Client: The target is an SGNH hydrolase-type esterase domain-containing protein from Gammaproteobacteria.

Target sequence: MFQLFCLLVLAGCGESKQLAHVPSQGIIVSFGDSLTYGTGVSEDSSYPSVLAKLSGRQVIRSGVPGETTDQGLRRLPAVLETYQPDLVILELGGNDILKRASKLTAKSNLAEMIRMIRKQGAQILLVGVPEFGLIPGTAEFYFELEEELDVAAENDVVAKLMKDSSKKSDPIHFNEEGYREMAEAIHTKLVNLGAL

Starting binder sequence: MSFEKGKTYTPDEILEVLEKSGQKEAYEALKEYLKKHPEYKSLILEFWSEDKIGDIKFLSFKTKDGLLFFAIYPDGDVKAI

The predicted pose of the binder on its target:
């Protein structure tokens, strides 16, 4: 008589959101603005290039300096069609804040981008950016998106780096060390989520 | 008169530099902002950089709590990060 014993192991002590593993030949798209482009450094020192080295994955550097969420929403379909990525790292909204555009509109545009990425079968990591204030943190709408859409987010590293003059090339862009730390935090987040 | 990297300034001294360097629009904008935001009044502000990115002027200072900068817009609005 064959008795099948199923051992149920509780794996509930990790991250609250899990991602599927990105295959070794998988494609990651880093989609965003000047912080994804790597304004202030060479392409090889941009966070997508550093992440490619850390992860061993193809990482597409799809940053456009100055891009708003409205512009990114219009550009995203072509990028998804071209690369058919396994994972999109979405880093936008900073220029909406900088240009004093509606935060509600920026949130809505990001939500639509998240839904579009998922509809194409890709996973997401959302990367939050800070807003204005004496003691600024990551803008509240990134935490709202994380909760409301159940999307994985890295909501700490950019706000932390923005306050550290040793990590910056100008008031809103990083130097090589800043972009390396951004890539390392994103890499660590993806490892902890099971994507890498 | 210009900002000196690593020198500390009070808000009034920042305004004096802007006024004496002929930066009238930035002076008026920041003066009005600081009136509305007394929380900056007590800060000791070590000058880091002065930049223009697009149409926005940035004045950046080190504080005990990290980097602070004022974004000064062409229309006279001011934001801090």
């Amino acid at each position: 008589m064959f008795q099948l014993f199923c051992l149920l192991v509780l794996a509930g002590c990790g991250e609250s959101k899990q991602l599927a593993h990105v295959p070794s030949q998988g494609i990651i798209v880093s989609f965003g603005d000047s912080l994804t482009y790597g304004t202030g450094v060479s392409e090889d020192s941009s966070y997508p290039s550093v992440l490619a080295k850390l992860s061993g994955r193809q990482v597409i550097r799809s940053g456009v300096p100055g891009e708003t969420t409205d512009q990114g929403l219009r550009r995203l379909p072509a990028v998804l069609e071209t690369y058919q990525p396994d994972l999109v790292i979405l880093e936008l909204g900073g220029n909406d804040i900088l240009k004093r555009a509606s935060k509600l509109t920026a949130k809505s545009n990001l939500a639509e981008m998240i839904r579009m990425i998922r509809k194409q079968g890709a996973q997401i990591l959302l990367v939050g950016v800070p807003e204005f204030g004496l003691i600024p943190g990551t803008a509240e709408f990134y935490f709202e998106l994380e909760e409301e859409l159940d999307v994985a987010a890295e909501n700490d590293v950019v706000a932390k780096l923005m306050k550290d003059s040793s990590k910056k090339s100008d008031p809103i862009h990083f130097n090589e060390e800043g972009y390396r730390e951004m890539a390392e935090a994103i890499h660590t987040k993806l490892v902890n989520l099971g994507a890498l | 008169m210009s900002f000196e990297k690593g020198k500390t300034y009070t808000p009034d001294e920042i305004l004096e530099v802007l006024e004496k360097s002929g930066q009238k629009e930035a002076y008026e904008a920041l003066k009005e902002y600081l009136k509305k935001h007394p929380e900056y009044k007590s800060l000791i502000l070590e000058f880091w950089s002065e930049d223009k990115i697009g149409d926005i002027k940035f004045l950046s200072f080190k504080t005990k709590d990290g980097l602070l900068f004022f974004a000064i817009y062409p229309d006279g609005d001011v934001k801090a990060i």

Consultant: Every structure, gain, loss and neutral result discussed here is a computational estimate, not a measurement.

Client: The first trial is Tyr73Phe, in the binder's fourth strand. What happens?

Consultant: The predicted effect is negative. Tyr73 rests against the target's Arg100 and hydrogen-bonds to the backbone of its Leu98. Phenylalanine keeps the Arg100 contact but has no hydroxyl for that bond, which probably explains the loss. The starting design remains the reference, the best so far on which each trial builds.

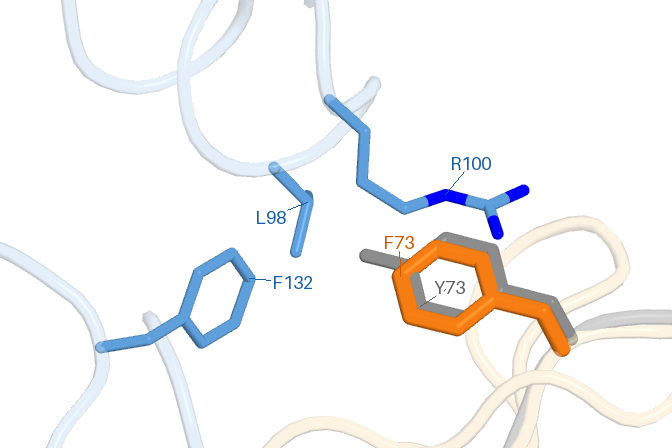
Tyr73Phe near target Leu98, Arg100 and Phe132, with the old side chain gray, the new one orange and target residues blue. These views use one predicted model apiece and draw its polar contacts as dashes; the text counts only contacts that most of the models share.

Client: What about Lys62Asn, in the third strand?

Consultant: It is expected to help. Lysine only grazes the target's Ser165, whereas asparagine hydrogen-bonds to it. The short amide seems better placed than a long, flexible lysine to meet this small polar loop residue. This design becomes the reference.

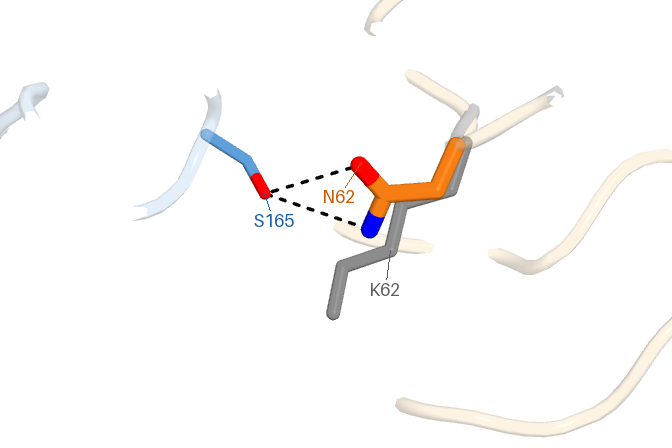
Lys62Asn beside target Ser165.

Client: Next come Lys24Glu in the second helix and Lys79Arg in the fifth strand.

Consultant: The pair is predicted to be harmless but brings no gain, so the reference stands. Position 24 has no lasting target contact with either side chain. Lys79 lies against the target's Arg100 and Phe132; arginine here keeps only Arg100 and brings its own positive charge close to it.

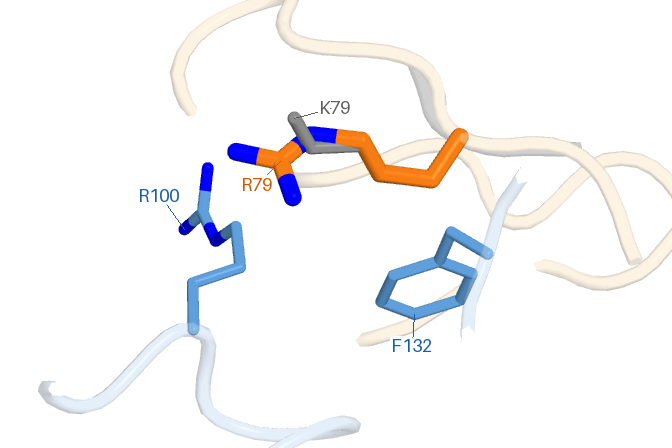
Lys79Arg with target Arg100 and Phe132.

Client: And Lys79Arg together with Asp65Glu, in a binder loop?

Consultant: The predicted effect is neutral, and neither is kept. Either acid at position 65 merely brushes the target's Lys163. Arg79 touches both Arg100 and Phe132 on the target this time, again with like charges close together.

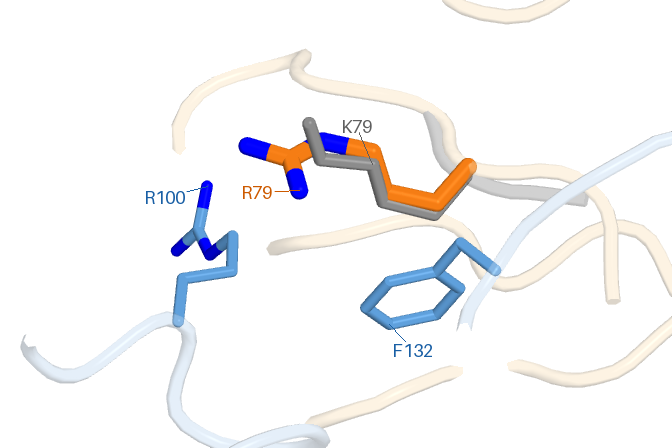
Lys79Arg beside target Arg100 and Phe132.

Client: How does Phe58Leu, in the third strand, fare?

Consultant: It is expected to hurt badly. Phe58 spans the target's Leu98, Pro171 and Ile172, and the smaller leucine no longer reaches Leu98. Nearby, binder Ser49 gains contact with Pro171, but the target's Asp170 loses binder Ile53 and has the like-charged Asp51 close by. The broad ring appears necessary to fill this hydrophobic patch.

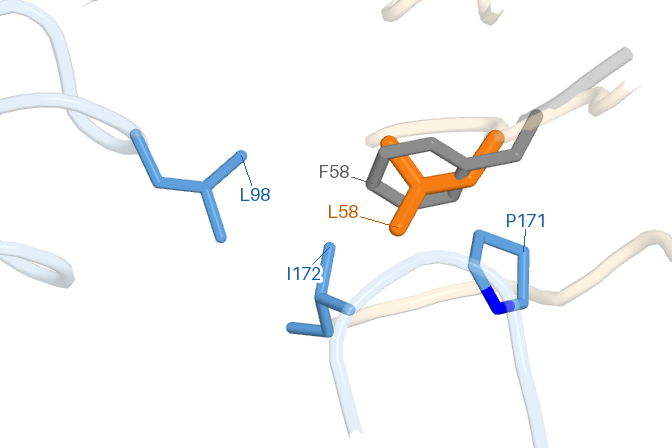
Phe58Leu with target Leu98, Pro171 and Ile172.

Client: What does Trp48Tyr do in the second strand?

Consultant: Its predicted effect is strongly negative. Tryptophan covers the target's Ser165, Lys168 and Asp170. Tyrosine retains only Ser165, adding a hydrogen bond to its backbone. That bond apparently cannot make up for the surface the larger ring system covers.

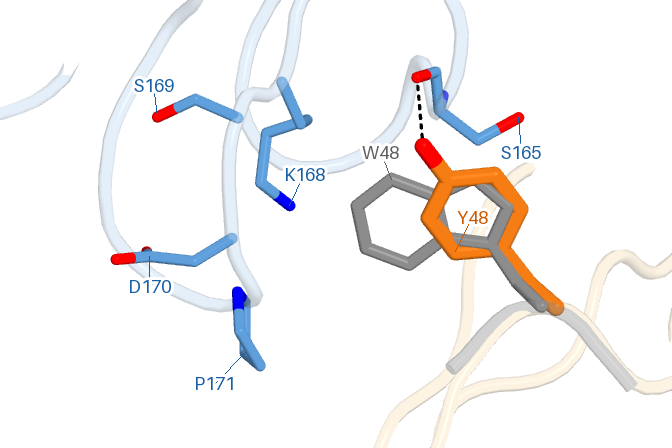
Trp48Tyr with target Ser165, Lys168, Asp170 and Pro171.

Client: What about Lys79Arg alone?

Consultant: It is expected to make little difference, so lysine stays. Arginine preserves the contacts with target Arg100 and Phe132, despite the nearby like charge. Both residues have a long aliphatic stem, which may matter more here than the charged tip.

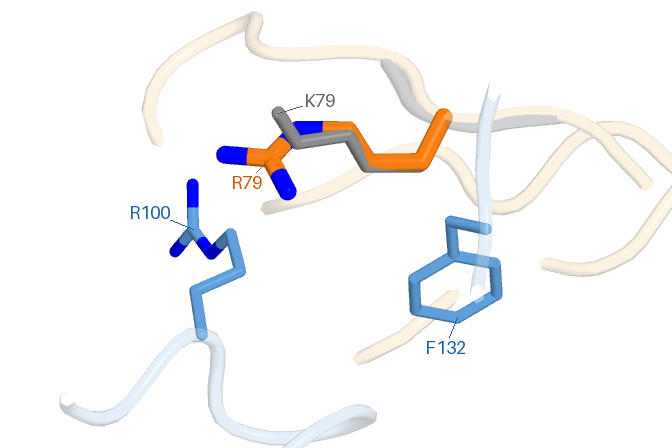
Lys79Arg near target Arg100 and Phe132.

Client: The next trial combines Asp65Glu with Ile81Met, at the end of the fifth strand.

Consultant: The predicted effect is positive, and both replacements enter the reference. Ile81 touches the target's Phe132 and Pro136; the longer, unbranched methionine keeps these and also reaches Pro130 and Glu131. Glu65 still only skims target Lys163. The wider coverage makes methionine the likelier contributor, although no trial tests it alone.

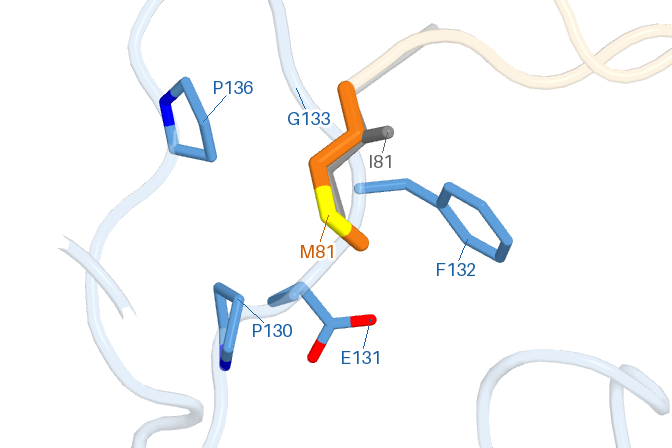
Ile81Met with target Pro130, Glu131, Phe132 and Pro136.

Client: What about Leu43Phe and Asp75Gly, both in binder loops?

Consultant: Together they are predicted to be very harmful. In the reference, Leu43 hardly meets target Leu134, while Asp75 forms a salt bridge with target Arg100. The variant cannot be placed reliably on the target, so its contacts are unknown. Glycine cannot form that bridge, but either replacement could be responsible.

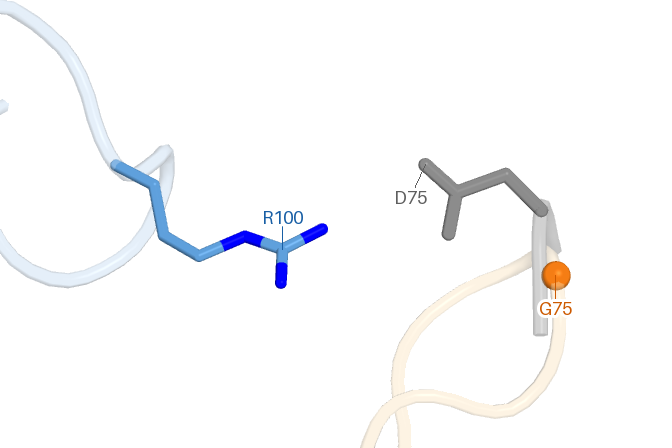
Asp75Gly with target Arg100.

Client: And Ser49Tyr in the second strand with Leu67Lys in the fourth?

Consultant: These are expected to hurt greatly. Ser49 only grazes target Pro171, but Leu67 makes a backbone-to-backbone hydrogen bond with target Lys163 and nestles among Lys163, Ser165 and Lys168. The modelled complex is too uncertain to give new contacts. A lysine among lysines could be repelled, or the bulky tyrosine could crowd the interface.

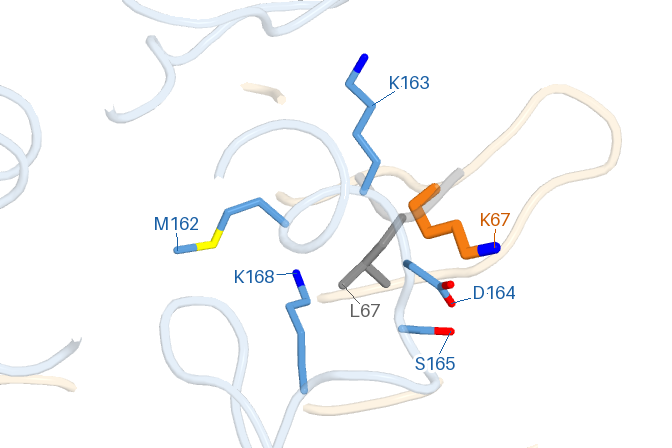
Leu67Lys with target Lys163, Ser165 and Lys168.

Client: What follows from Ser60Leu in the third strand plus Ala80Phe in the fifth?

Consultant: A large negative effect is predicted. Leu60 settles against target Pro171, which serine scarcely reaches, and binder Ile53 gains that contact too. Position 80 keeps its backbone hydrogen bond with target Gly133. However, binder Tyr40 loses target Leu134, and binder Trp48 loses Asp170 and Pro171. The added bulk may shift the binder's seating, though the two replacements cannot be separated.

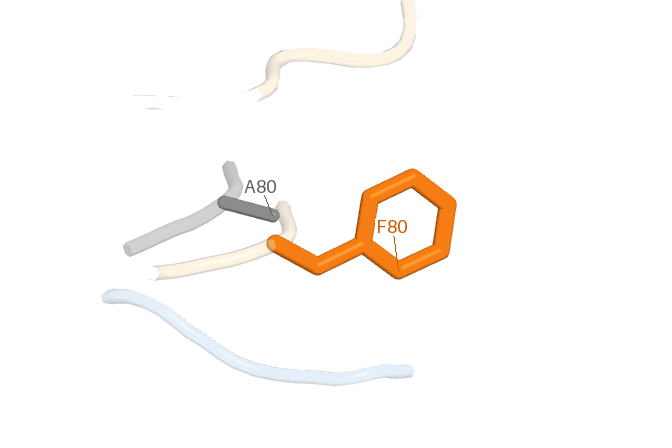
Close-up of Ala80Phe in the binder.

Client: How about Asp51Gly, in the second strand, with Leu67Ile?

Consultant: That combination is predicted to be very harmful. Glycine gives up Asp51's contact with target Pro171. Ile67 keeps the backbone pairing with target Lys163 and adds a hydrogen bond to it, but loses Lys168. Binder Ala71 gains target Phe132, while binder Ile53 parts from Asp170, and binder Phe69 from Pro171 and Ile172. The fit along this target loop seems to loosen, through either replacement or both.

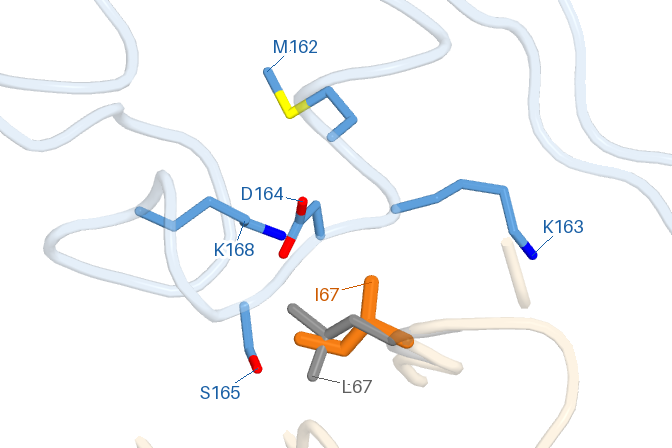
Leu67Ile with target Lys163, Ser165 and Lys168.

Client: What about Trp48Phe with Asp77Asn, in the fifth strand?

Consultant: They are expected to hurt severely. Trp48 in this reference covers target Ser165, Lys168, Asp170 and Pro171, whereas phenylalanine reaches only Ser165, echoing tyrosine. Uncharged Asn77 trades a salt bridge with target Arg100 for a glancing contact. Both losses plausibly contribute.

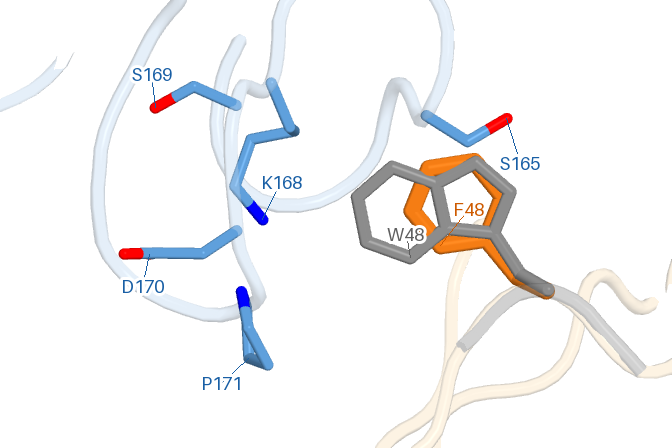
Trp48Phe with target Ser165, Lys168, Asp170 and Pro171.

Client: And Tyr73Arg together with Asp75Tyr?

Consultant: The predicted effect is strongly negative. Arg73 keeps the hydrogen bond to target Leu98 but lies against Lys99 instead of Arg100. Tyr75 loses the Arg100 salt bridge and finds no stable partner. Binder Lys79 now has its charge near Arg100, and binder Phe69 loses target Ile172. Removing an acid and adding a base probably makes this region too positive for Arg100.

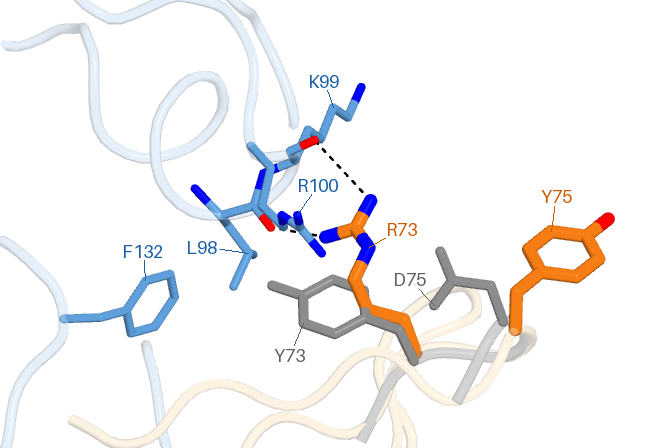
Tyr73Arg and Asp75Tyr with target Leu98, Lys99, Arg100 and Phe132.

Client: What happens with Asn62Lys and Met81Ile?

Consultant: Restoring these starting residues is predicted to be very harmful. Lys62 loses the hydrogen bond to target Ser165, and Ile81 falls short of target Pro130 and Glu131. Binder Trp48 also loses Pro171, and binder Phe69 loses Ile172. Since Glu65 remains, this supports the joint value of Asn62 and Met81.

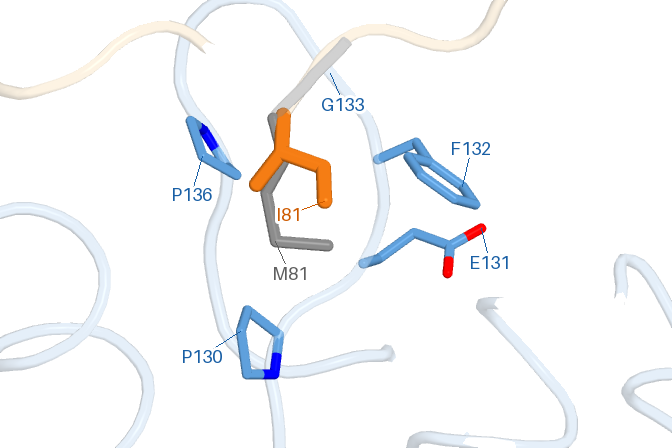
Met81Ile with target Pro130, Glu131, Phe132 and Pro136.

Client: Which design is best overall?

Consultant: The reference carrying Lys62Asn, Asp65Glu and Ile81Met, which is predicted to be far better than the start and has a confidently modelled interface.

Final sequence: MSFEKGKTYTPDEILEVLEKSGQKEAYEALKEYLKKHPEYKSLILEFWSEDKIGDIKFLSFNTKEGLLFFAIYPDGDVKAM

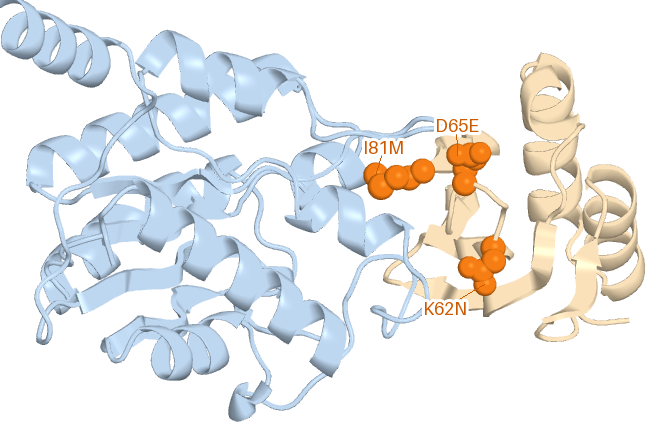
The final complex, with the target pale blue, the binder pale orange and side chains that differ from the start as orange spheres.

Client: So what does this target want from a binder?

Consultant: The predictions favor broad aromatic side chains on the binder's strands: Trp48 along the target loop from Ser165 to Pro171, and Phe58 across target Leu98, Pro171 and Ile172. Around target Arg100, they favor Tyr73, with its hydroxyl available to the Leu98 backbone, and probably the acids Asp75 and Asp77, though these are changed only in pairs with other residues.

They also favor a short hydrogen-bonding side chain at binder position 62 for target Ser165, and apparently a long, flexible hydrophobic one at 81 for the loop around target Phe132. Binder Leu67 and Ala80 supply backbone hydrogen bonds, while position 79 accepts lysine or arginine.

They disfavor shrinking Trp48 or Phe58 and removing the Tyr73 hydroxyl. Less certainly, the paired trials warn against losing negative charge near target Arg100, replacing Leu67, or adding bulk at binder positions 60 and 80.